A binder at this site on the ribosomal processing cysteine protease Prp from a Tissierellia bacterium had to cover nonpolar side chains on a helix and neighbouring strands while accommodating the polar and charged groups around them. Burying the former is generally favourable, whereas stripping water from the latter is costly unless they find new partners.

Target sequence: MIKVVFEQEDDYILAFSSKGHAGLAAEGEDIVCAAVSALLFSVVNTLDHYRAMIDLRMSDKGYLRCEIKEGHRDKEIQAILQVAKVGIDSIVQEYSQYISVVVIDRRIMSC

Starting nanobody (VHH) sequence: DVQLQASGGGSVQAGGSLRLSCVASQNIFGIAMWGWYRQVPGSQRERVALILLRFPEYAGSVEGRFTISRDNAKNSIYLQMNNLKPEDSAVYYCRAIALGSYWGQGTQVTVSS

Predicted structure:
């Protein structure tokens, strides 16, 4: 199962992460993993083209994390991040047994 | 089908350097994650380095000595290996992770003490 997490502050997305990501898990036949990989890699690439201040962590065991370090509330950056959110939500609607999504308020996670 | 060709292996004395290259047969749109792996006979393949866009990740045992890079115009990735040690001896494999997962043929690296 793929788990995707979006982190927000005041309804602004500032980070997302994925575990069980097909491109990172080396699964060639899992269409859900392929769809998630294509979507999230494209979003990261687009954020980089718009010179977003990103911190990117990854592994070959299905882990990817992208965090916007500065300026995440910019309209263009939020639009790009919303592509990820909308796309993941759409995949979850069709493939809920293979993928889940959680939205976390970043302020609740701190002491 | 994407075909990967790895090259640049060889024999070198400890402390030396080698540069590995991996060329893909097709353009993978720049949304691929690329990697180098190595394997000693009787062991599992281990990750040496990954790169997505301009962001690399390294195994702890090679950090500071190895550098992964990519050249999108040549559809290629590289591994610059400096300060080589006998424990770096292995068959090195490149990998591209895109819509599918693709592996290159191995290239032997041998480091003599």
């Amino acid at each position: 199962m793929i788990k995707v997490v979006f982190e927000q502050e005041d309804d602004y997305i500032l980070a997302f992460s994925s575990k069980g990501h097909a491109g990172l898990a080396a699964e060639g036949e899992d269409i859900v993993c392929a769809a998630v990989s294509a979507l999230l890699f494209s979003v990261v690439n687009t954020l980089d083209h718009y010179r977003a201040m990103i911190d990117l962590r990854m592994s070959d065991k299905g882990y990817l994390r992208c965090e916007i370090k500065e300026g995440h509330r910019d309209k263009e950056i939020q639009a790009i991040l919303q592509v990820a959110k909308v796309g993941i939500d759409s995949i979850v609607q069709e493939y809920s047994q293979y993928i889940s999504v959680v939205v976390i308020d970043r302020r609740i996670m701190s002491c | 089908d994407v075909q990967l060709q790895a090259s640049g292996g060889g024999s070198v004395q400890a402390g030396g350097s080698l540069r590995l290259s991996c060329v893909a047969s097709q353009n993978i749109f720049g949304i691929a994650m690329w990697g180098w792996y190595r394997q000693v006979p009787g062991s599992q393949r281990e990750r040496v380095a990954l790169i997505l866009l301009r962001f690399p990740e390294y195994a702890g045992s090679v950090e500071g000595r190895f550098t992964i890079s990519r050249d999108n115009a040549k559809n290629s990735i590289y591994l610059q290996m400096n300060n080589l040690k006998p424990e770096d001896s292995a068959v090195y494999y490149c990998r591209a992770i895109a819509l599918g997962s693709y592996w290159g043929q191995g290239t032997q690296v041998t480091v003599s003490s």

All structures and outcomes here were computed predictions, not laboratory measurements. Numbering is sequential along each chain, with no antibody scheme applied.

Initially, binder Met33 in CDR1 and Leu52 and Phe55 in CDR2 covered a patch formed by target Phe41, Ile54, Leu56 and Met58. Binder Arg54 formed a salt bridge with target Asp48, and framework Tyr37 hydrogen-bonded to target Asp60. Each variant was built on the current lead, the best design up to that point.

## Variant 1

For the Ala98→Phe variant, predicted affinity improved. In CDR3, Ala98 had made no steady target contact, whereas the phenyl ring lay against target Ala38 and Phe41, probably burying more of the helix's nonpolar face. Binder Ile31 also gained contact with target Asn45, and binder Leu99 with target Ala38. This variant became the current lead.

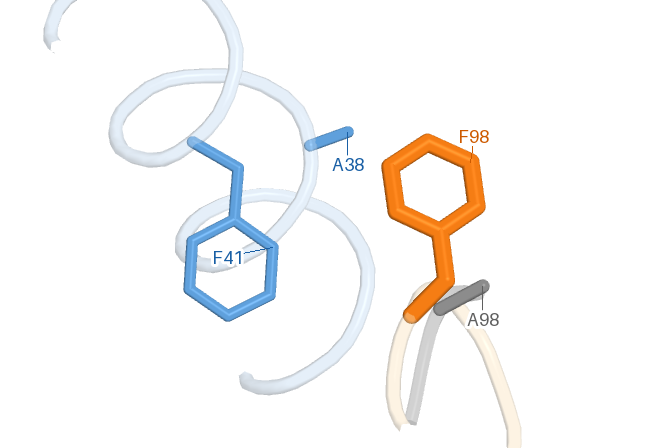
Ala98→Phe, with the old side chain in gray, the new one in orange, and target Ala38 and Phe41 in blue. In every panel, a dashed line is a polar contact in that particular model; only those that persist from model to model count as bonds in the text.

## Variant 2

For Phe55→Met, the computed change in binding was a large decrease. The CDR2 ring had spanned target Ile54 and Leu56, but methionine reached only Leu56, suggesting that a slender, flexible chain covered this strand less well. Phe55 was retained.

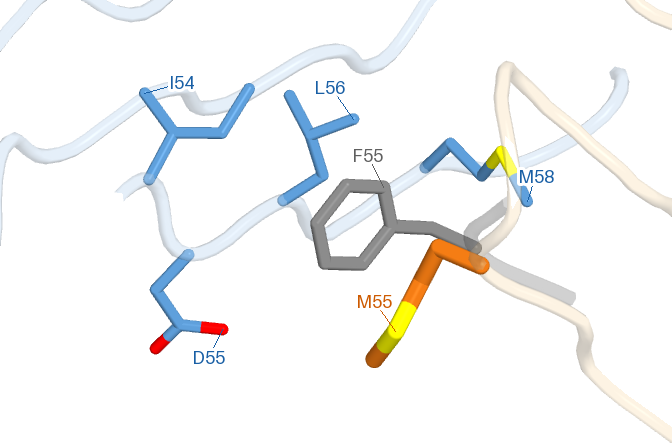
Phe55→Met beside target Ile54, Asp55, Leu56 and Met58.

## Variant 3

The variant combining Gly30→Met, Arg54→Leu, Glu57→Gln and Leu99→Ile was predicted to bind far less avidly than the current lead. It could not be placed reliably on the target and was discarded. Leucine could not preserve the salt bridge from binder Arg54 to target Asp48, a plausible cost that was not separable from the other replacements.

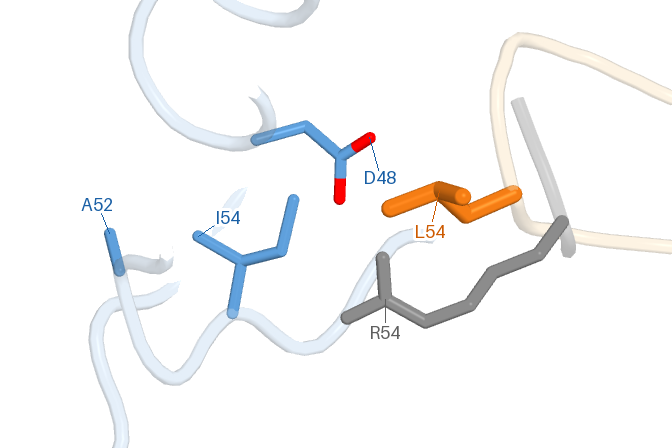
Arg54→Leu, superimposed on the earlier design's pose, near target Asp48, Ala52 and Ile54.

## Variant 4

With Trp34→Val, interaction with the target was predicted to be strongly disfavoured. Neither side chain at this CDR1 position steadily touched the target. Binder Met33 gained contact with target Phe41, and binder Glu57 a salt bridge with target Arg57, so the contacts did not explain the decline. The lead was unchanged.

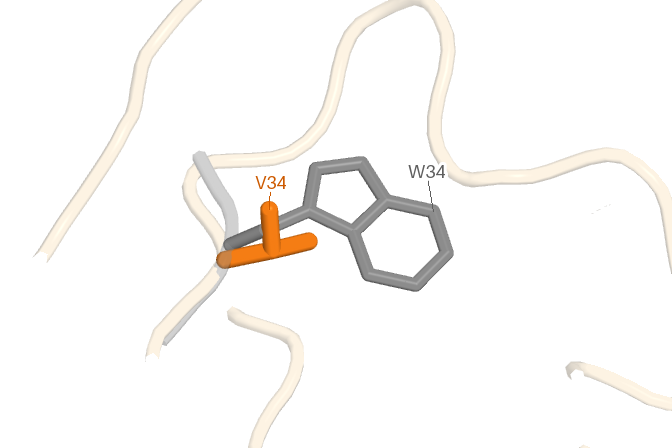
Trp34→Val, with no target residue near enough to be drawn.

## Variant 5

The complex carrying Gly30→His, Ile31→Asn, Met33→Thr and Glu57→Val was modelled as far less tight than that of the current lead. Binder Ile31 had rested on target Asn45, and binder Met33 and Glu57 on target Met58. Shorter side chains may have uncovered that methionine, but no dependable binding geometry emerged to confirm this. The variant was dropped.

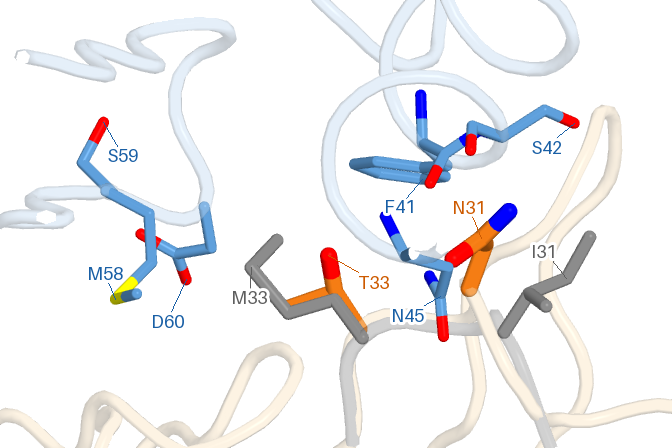
Ile31→Asn and Met33→Thr, superimposed on the earlier design's pose, near target Phe41, Asn45 and Met58.

## Variant 6

For the Pro56→Ala variant, predicted affinity declined. The CDR2 proline had no steady partner, and alanine only grazed target Met58. Despite gains at binder Met33 and Glu57, binder Leu53, Phe98 and Leu99 lost contact with target Asp48, Phe41 and Ala38, respectively. The replacement may have shifted how this particular lead sat on the helix, and it was not adopted here.

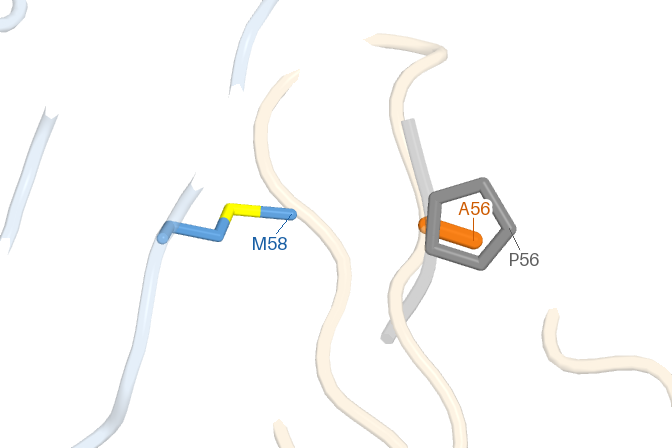
Pro56→Ala beside target Met58.

## Variant 7

Together, Gly30→Leu, Ile31→Leu, Arg54→Leu and Phe55→Tyr produced a large decrease in computed binding. The set removed the charge that paired with target Asp48 and added a hydroxyl to the ring facing target Ile54 and Leu56. Either could have hurt, but the modelled complex was too uncertain to assign new contacts. The lead stood.

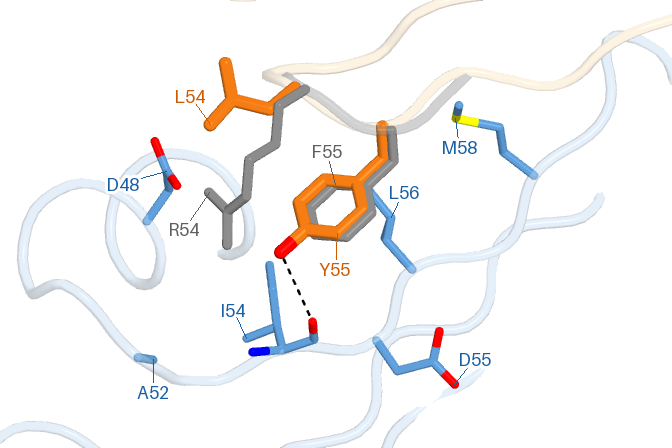
Phe55→Tyr and Arg54→Leu near target Asp48, Ile54 and Leu56.

## Variant 8

The variant with Leu52→Trp, Glu57→Tyr and Leu99→Tyr was expected to bind much less avidly than the current lead. Binder Leu52 had fitted among target Phe41, Leu56 and Met58, with binder Glu57 on that same methionine and binder Leu99 against target Ala34 and Ala38. Three bulky aromatics may have crowded these surfaces, although no credible placement was obtained. None was kept.

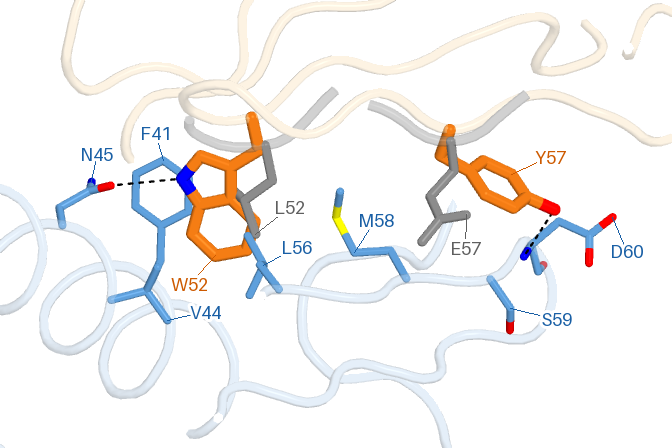
Leu52→Trp and Glu57→Tyr near target Phe41, Leu56 and Met58.

## Variant 9

With Leu52→Phe, Arg54→Lys, Phe98→Tyr and Leu99→Ile, the modelled interaction was disfavoured. In CDR2, Phe52 added contact with target Val44, and Lys54 preserved the salt bridge to target Asp48. In CDR3, however, Tyr98 lost hold of target Ala38 and Phe41, and Ile99 only brushed target Gly28 and Ala34. These losses perhaps outweighed the gains, and the variant was set aside.

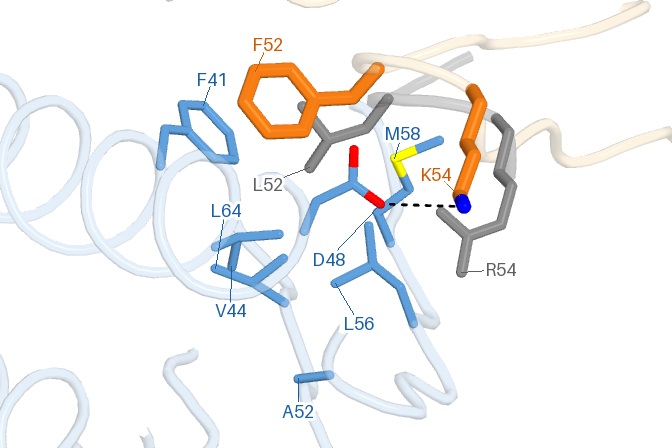
Leu52→Phe and Arg54→Lys near target Phe41, Val44, Asp48 and Leu56.

## Variant 10

The complex with Phe98→Tyr alone was predicted to be less tight than that of the current lead. Tyrosine again failed to maintain contact with target Ala38 and Phe41, and neighbouring binder Leu99 left target Ala34 and Ala38. The added hydroxyl presumably suited this nonpolar surface poorly, through either its size or its need for a hydrogen-bond partner. Phe98 stayed.

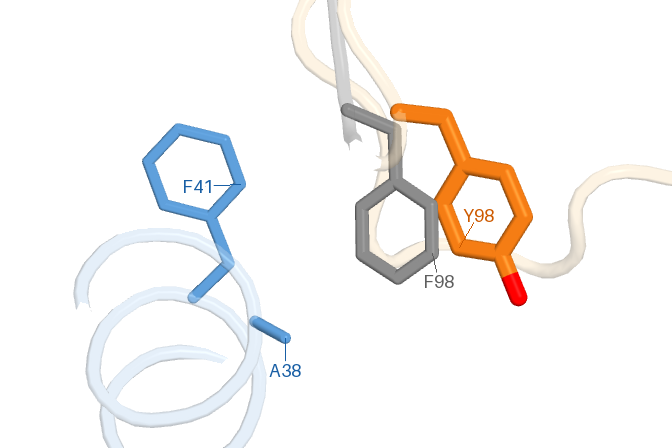
Phe98→Tyr beside target Ala38 and Phe41.

## Variant 11

For the Phe98→Asp variant, computed affinity fell. Aspartate made no lasting contact where the ring had met target Ala38 and Phe41, and binder Leu99 also lost target Ala38. A short, charged side chain probably could neither span this patch nor shed its water cheaply there. The lead kept phenylalanine.

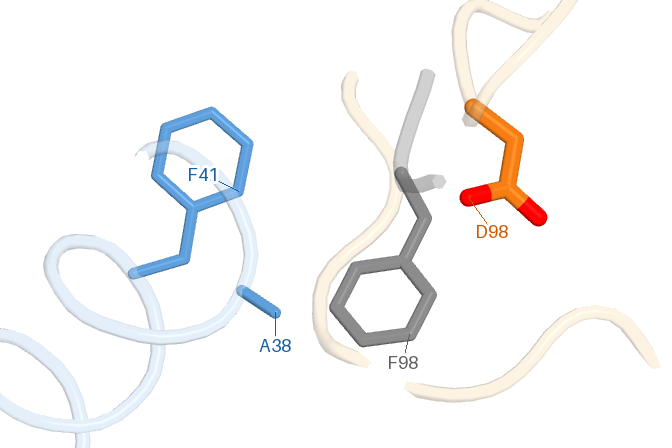
Phe98→Asp beside target Ala38 and Phe41.

## Variant 12

For Leu53→Ala, Pro56→Ala and Leu99→Ala together, the predicted change in binding was an increase. Binder Ala53 kept target Asn45 and Asp48 but released Val44, binder Ala56 grazed target Met58, and binder Ala99 kept target Ala34 but released Ala38. Meanwhile, binder Ile31 gained a backbone hydrogen bond to target Asn45, and binder Met33 and Leu50 reached target Phe41 and Met58, respectively.

Smaller side chains may have let their neighbours settle closer. All three replacements entered the current lead, including Pro56→Ala, which had been unfavourable alone.

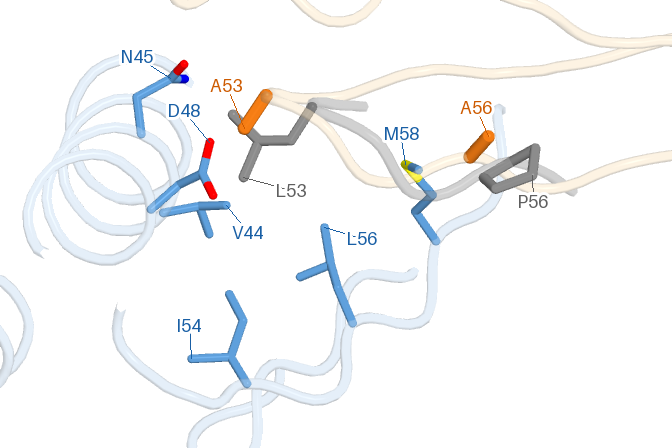
Leu53→Ala and Pro56→Ala near target Val44, Asn45, Asp48 and Met58.

## Variant 13

The variant with Ile31→Arg, Leu52→Phe and Phe55→Tyr was predicted to bind far less avidly than the current lead. Binder Arg31 preserved the backbone hydrogen bond but lost target Ser42, and binder Tyr55 lacked the contact that phenylalanine made with target Asp48. Binder Phe52 reached target Asn45 as binder Ala53 withdrew from it, possibly reflecting crowding. No single cause was isolated, and the lead remained.

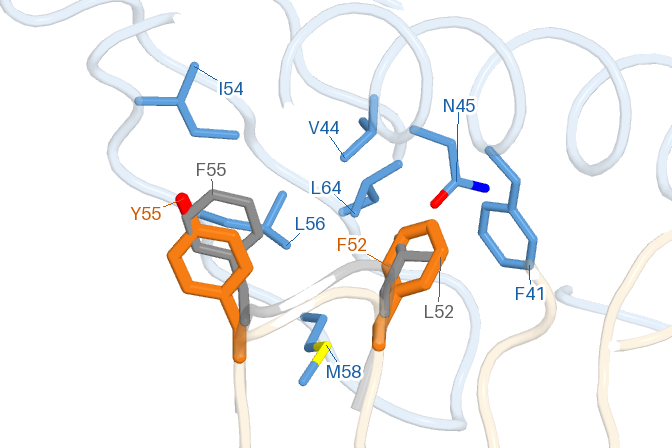
Leu52→Phe and Phe55→Tyr near target Phe41, Asn45, Ile54 and Leu56.

## Variant 14

With Phe29→Ile, Ile31→Asn, Trp34→Val and Ile97→Leu, interaction was predicted to be favoured. In CDR3, Leu97 settled against target Phe41, which isoleucine had only skimmed. Binder Asn31 lost target Ser42 but kept the backbone hydrogen bond to target Asn45, while binder positions 29 and 34 still had no steady contact. Binder Arg47 met target Asp60, although binder Tyr37 lost its hydrogen bond there and binder Glu57 its salt bridge to target Arg57.

Better coverage of target Phe41 may have helped, but credit could not be assigned. All four replacements were carried forward, even though Trp34→Val alone had fared very poorly in an earlier lead.

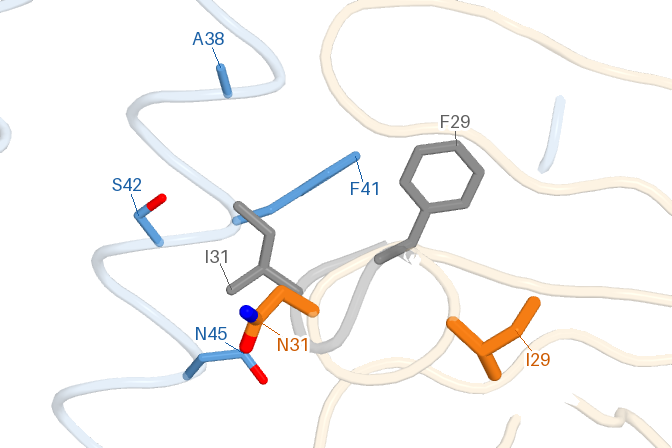
Ile31→Asn and Phe29→Ile near target Ala38, Phe41, Ser42 and Asn45.

## Variant 15

The complex carrying Phe55→Tyr, Arg95→Val, Ala99→Ser and Ser101→Asp was modelled as much less tight than that of the current lead. Binder Tyr55 kept the ring's partners, Ser99 touched target Ala34, and neither Val95 nor Asp101 engaged the target. Binder Leu97 lost target Phe41, which may have contributed, as may removing a positive charge near target Asp60. The variant was discarded.

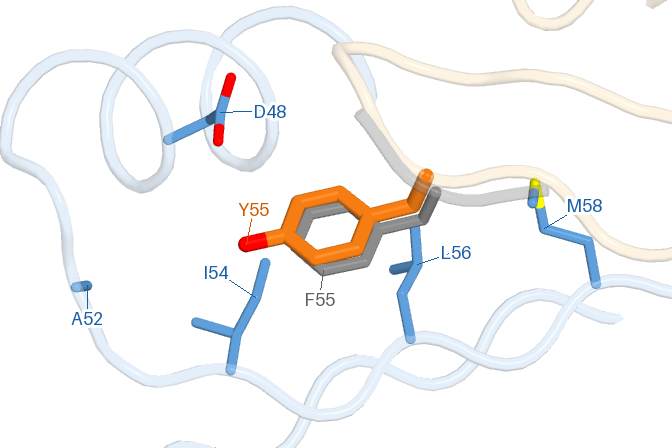
Phe55→Tyr near target Asp48, Ile54 and Leu56.

## Variant 16

For the variant combining Gly30→Lys, Leu52→Ala, Arg54→Tyr and Ala56→Arg, predicted affinity dropped sharply. Binder Leu52 had filled the space among target Phe41, Val44, Leu56 and Met58, and binder Arg54 had paired with target Asp48, albeit near the like charge of target Arg51. Removing both plausibly undermined the interface, though no reliable arrangement was found. The lead was retained.

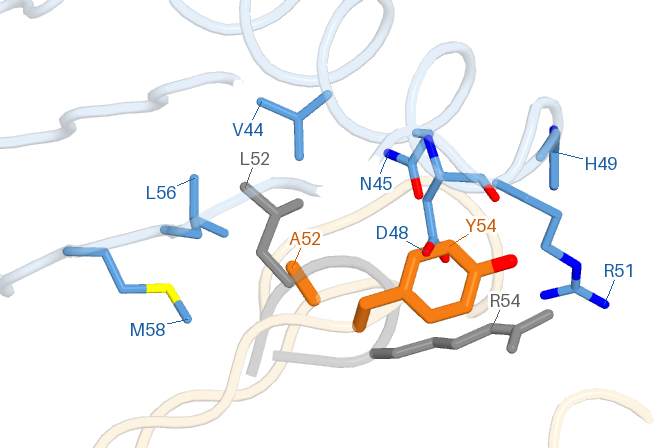
Leu52→Ala and Arg54→Tyr, superimposed on the earlier design's pose, near target Val44, Asp48, Arg51 and Leu56.

## Variant 17

Leu50→Ser, Phe55→Trp and Ala99→Phe together left computed binding about the same. Binder Ser50 gave up target Ser59 and scarcely reached Met58. Binder Trp55 added target Val44 to the ring's existing partners, and binder Phe99 made firmer contact with target Ala34. Gains and losses in nonpolar burial may have cancelled, and the current lead was kept.

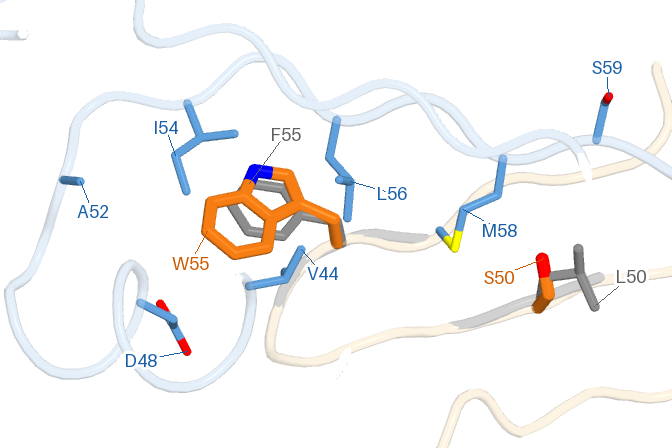
Phe55→Trp and Leu50→Ser near target Val44, Ile54, Leu56, Met58 and Ser59.

## Variant 18

The variant with Leu50→Phe, Glu57→Lys and Arg95→Met was expected to bind less avidly than the current lead. Binder Phe50 kept target Met58 but lost Ser59, whose backbone gained a hydrogen bond from binder Arg47. Binder Lys57 left target Arg57, perhaps through charge repulsion, and only brushed Met58. Binder Met95 lacked arginine's marginal contact with target Asp60. None was adopted.

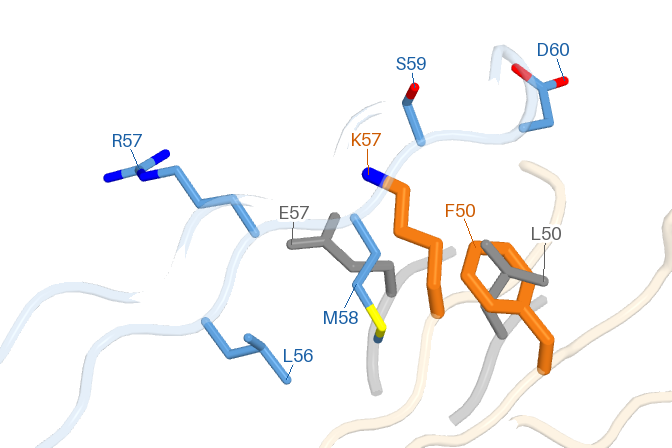
Leu50→Phe and Glu57→Lys near target Arg57, Met58 and Ser59.

## Final design and site preferences

Variant 14 was the best design overall, with a confidently modelled interface and far better predicted binding than the start. It carried Phe29→Ile, Ile31→Asn, Trp34→Val, Leu53→Ala, Pro56→Ala, Ile97→Leu, Ala98→Phe and Leu99→Ala.

Final sequence: DVQLQASGGGSVQAGGSLRLSCVASQNIIGNAMVGWYRQVPGSQRERVALILARFAEYAGSVEGRFTISRDNAKNSIYLQMNNLKPEDSAVYYCRALFAGSYWGQGTQVTVSS

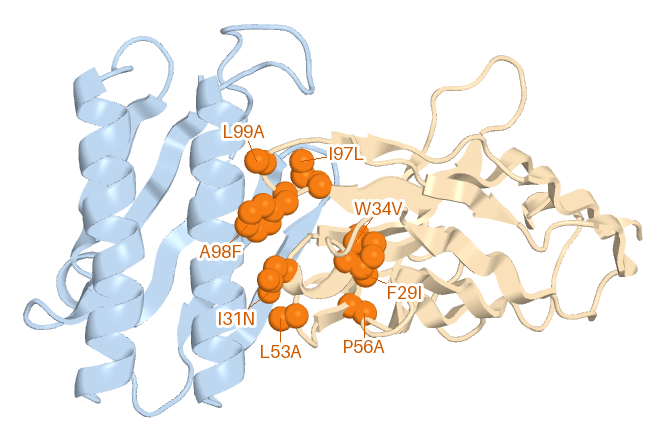
The final complex, with the target in pale blue, the binder in pale orange, and side chains differing from the start as orange spheres.

The predictions favoured broad nonpolar coverage around target Phe41 and Met58, supplied by binder Met33, Leu50, Leu52, Leu97 and Phe98. Single replacements gave the clearest evidence: phenylalanine surpassed alanine, tyrosine and aspartate at binder position 98, and methionine at position 55, facing target Ile54 and Leu56. Tryptophan at 55 was tolerated in combination. Polar contacts bordered this core, including a backbone hydrogen bond between binder position 31 and target Asn45 and a salt bridge from binder Arg54 to target Asp48. Alanines at binder positions 53, 56 and 99 were favoured as a group.

Apart from polar side chains at binder position 98, the predictions argued against losing the positive charge at 54, enlarging or shrinking Leu52, replacing Glu57, or placing tyrosine at 55, although those four cautions rested only on combined replacements. Overall, they favoured unsubstituted phenyl rings on the nonpolar patches, small neighbours beside them, and a cation facing target Asp48.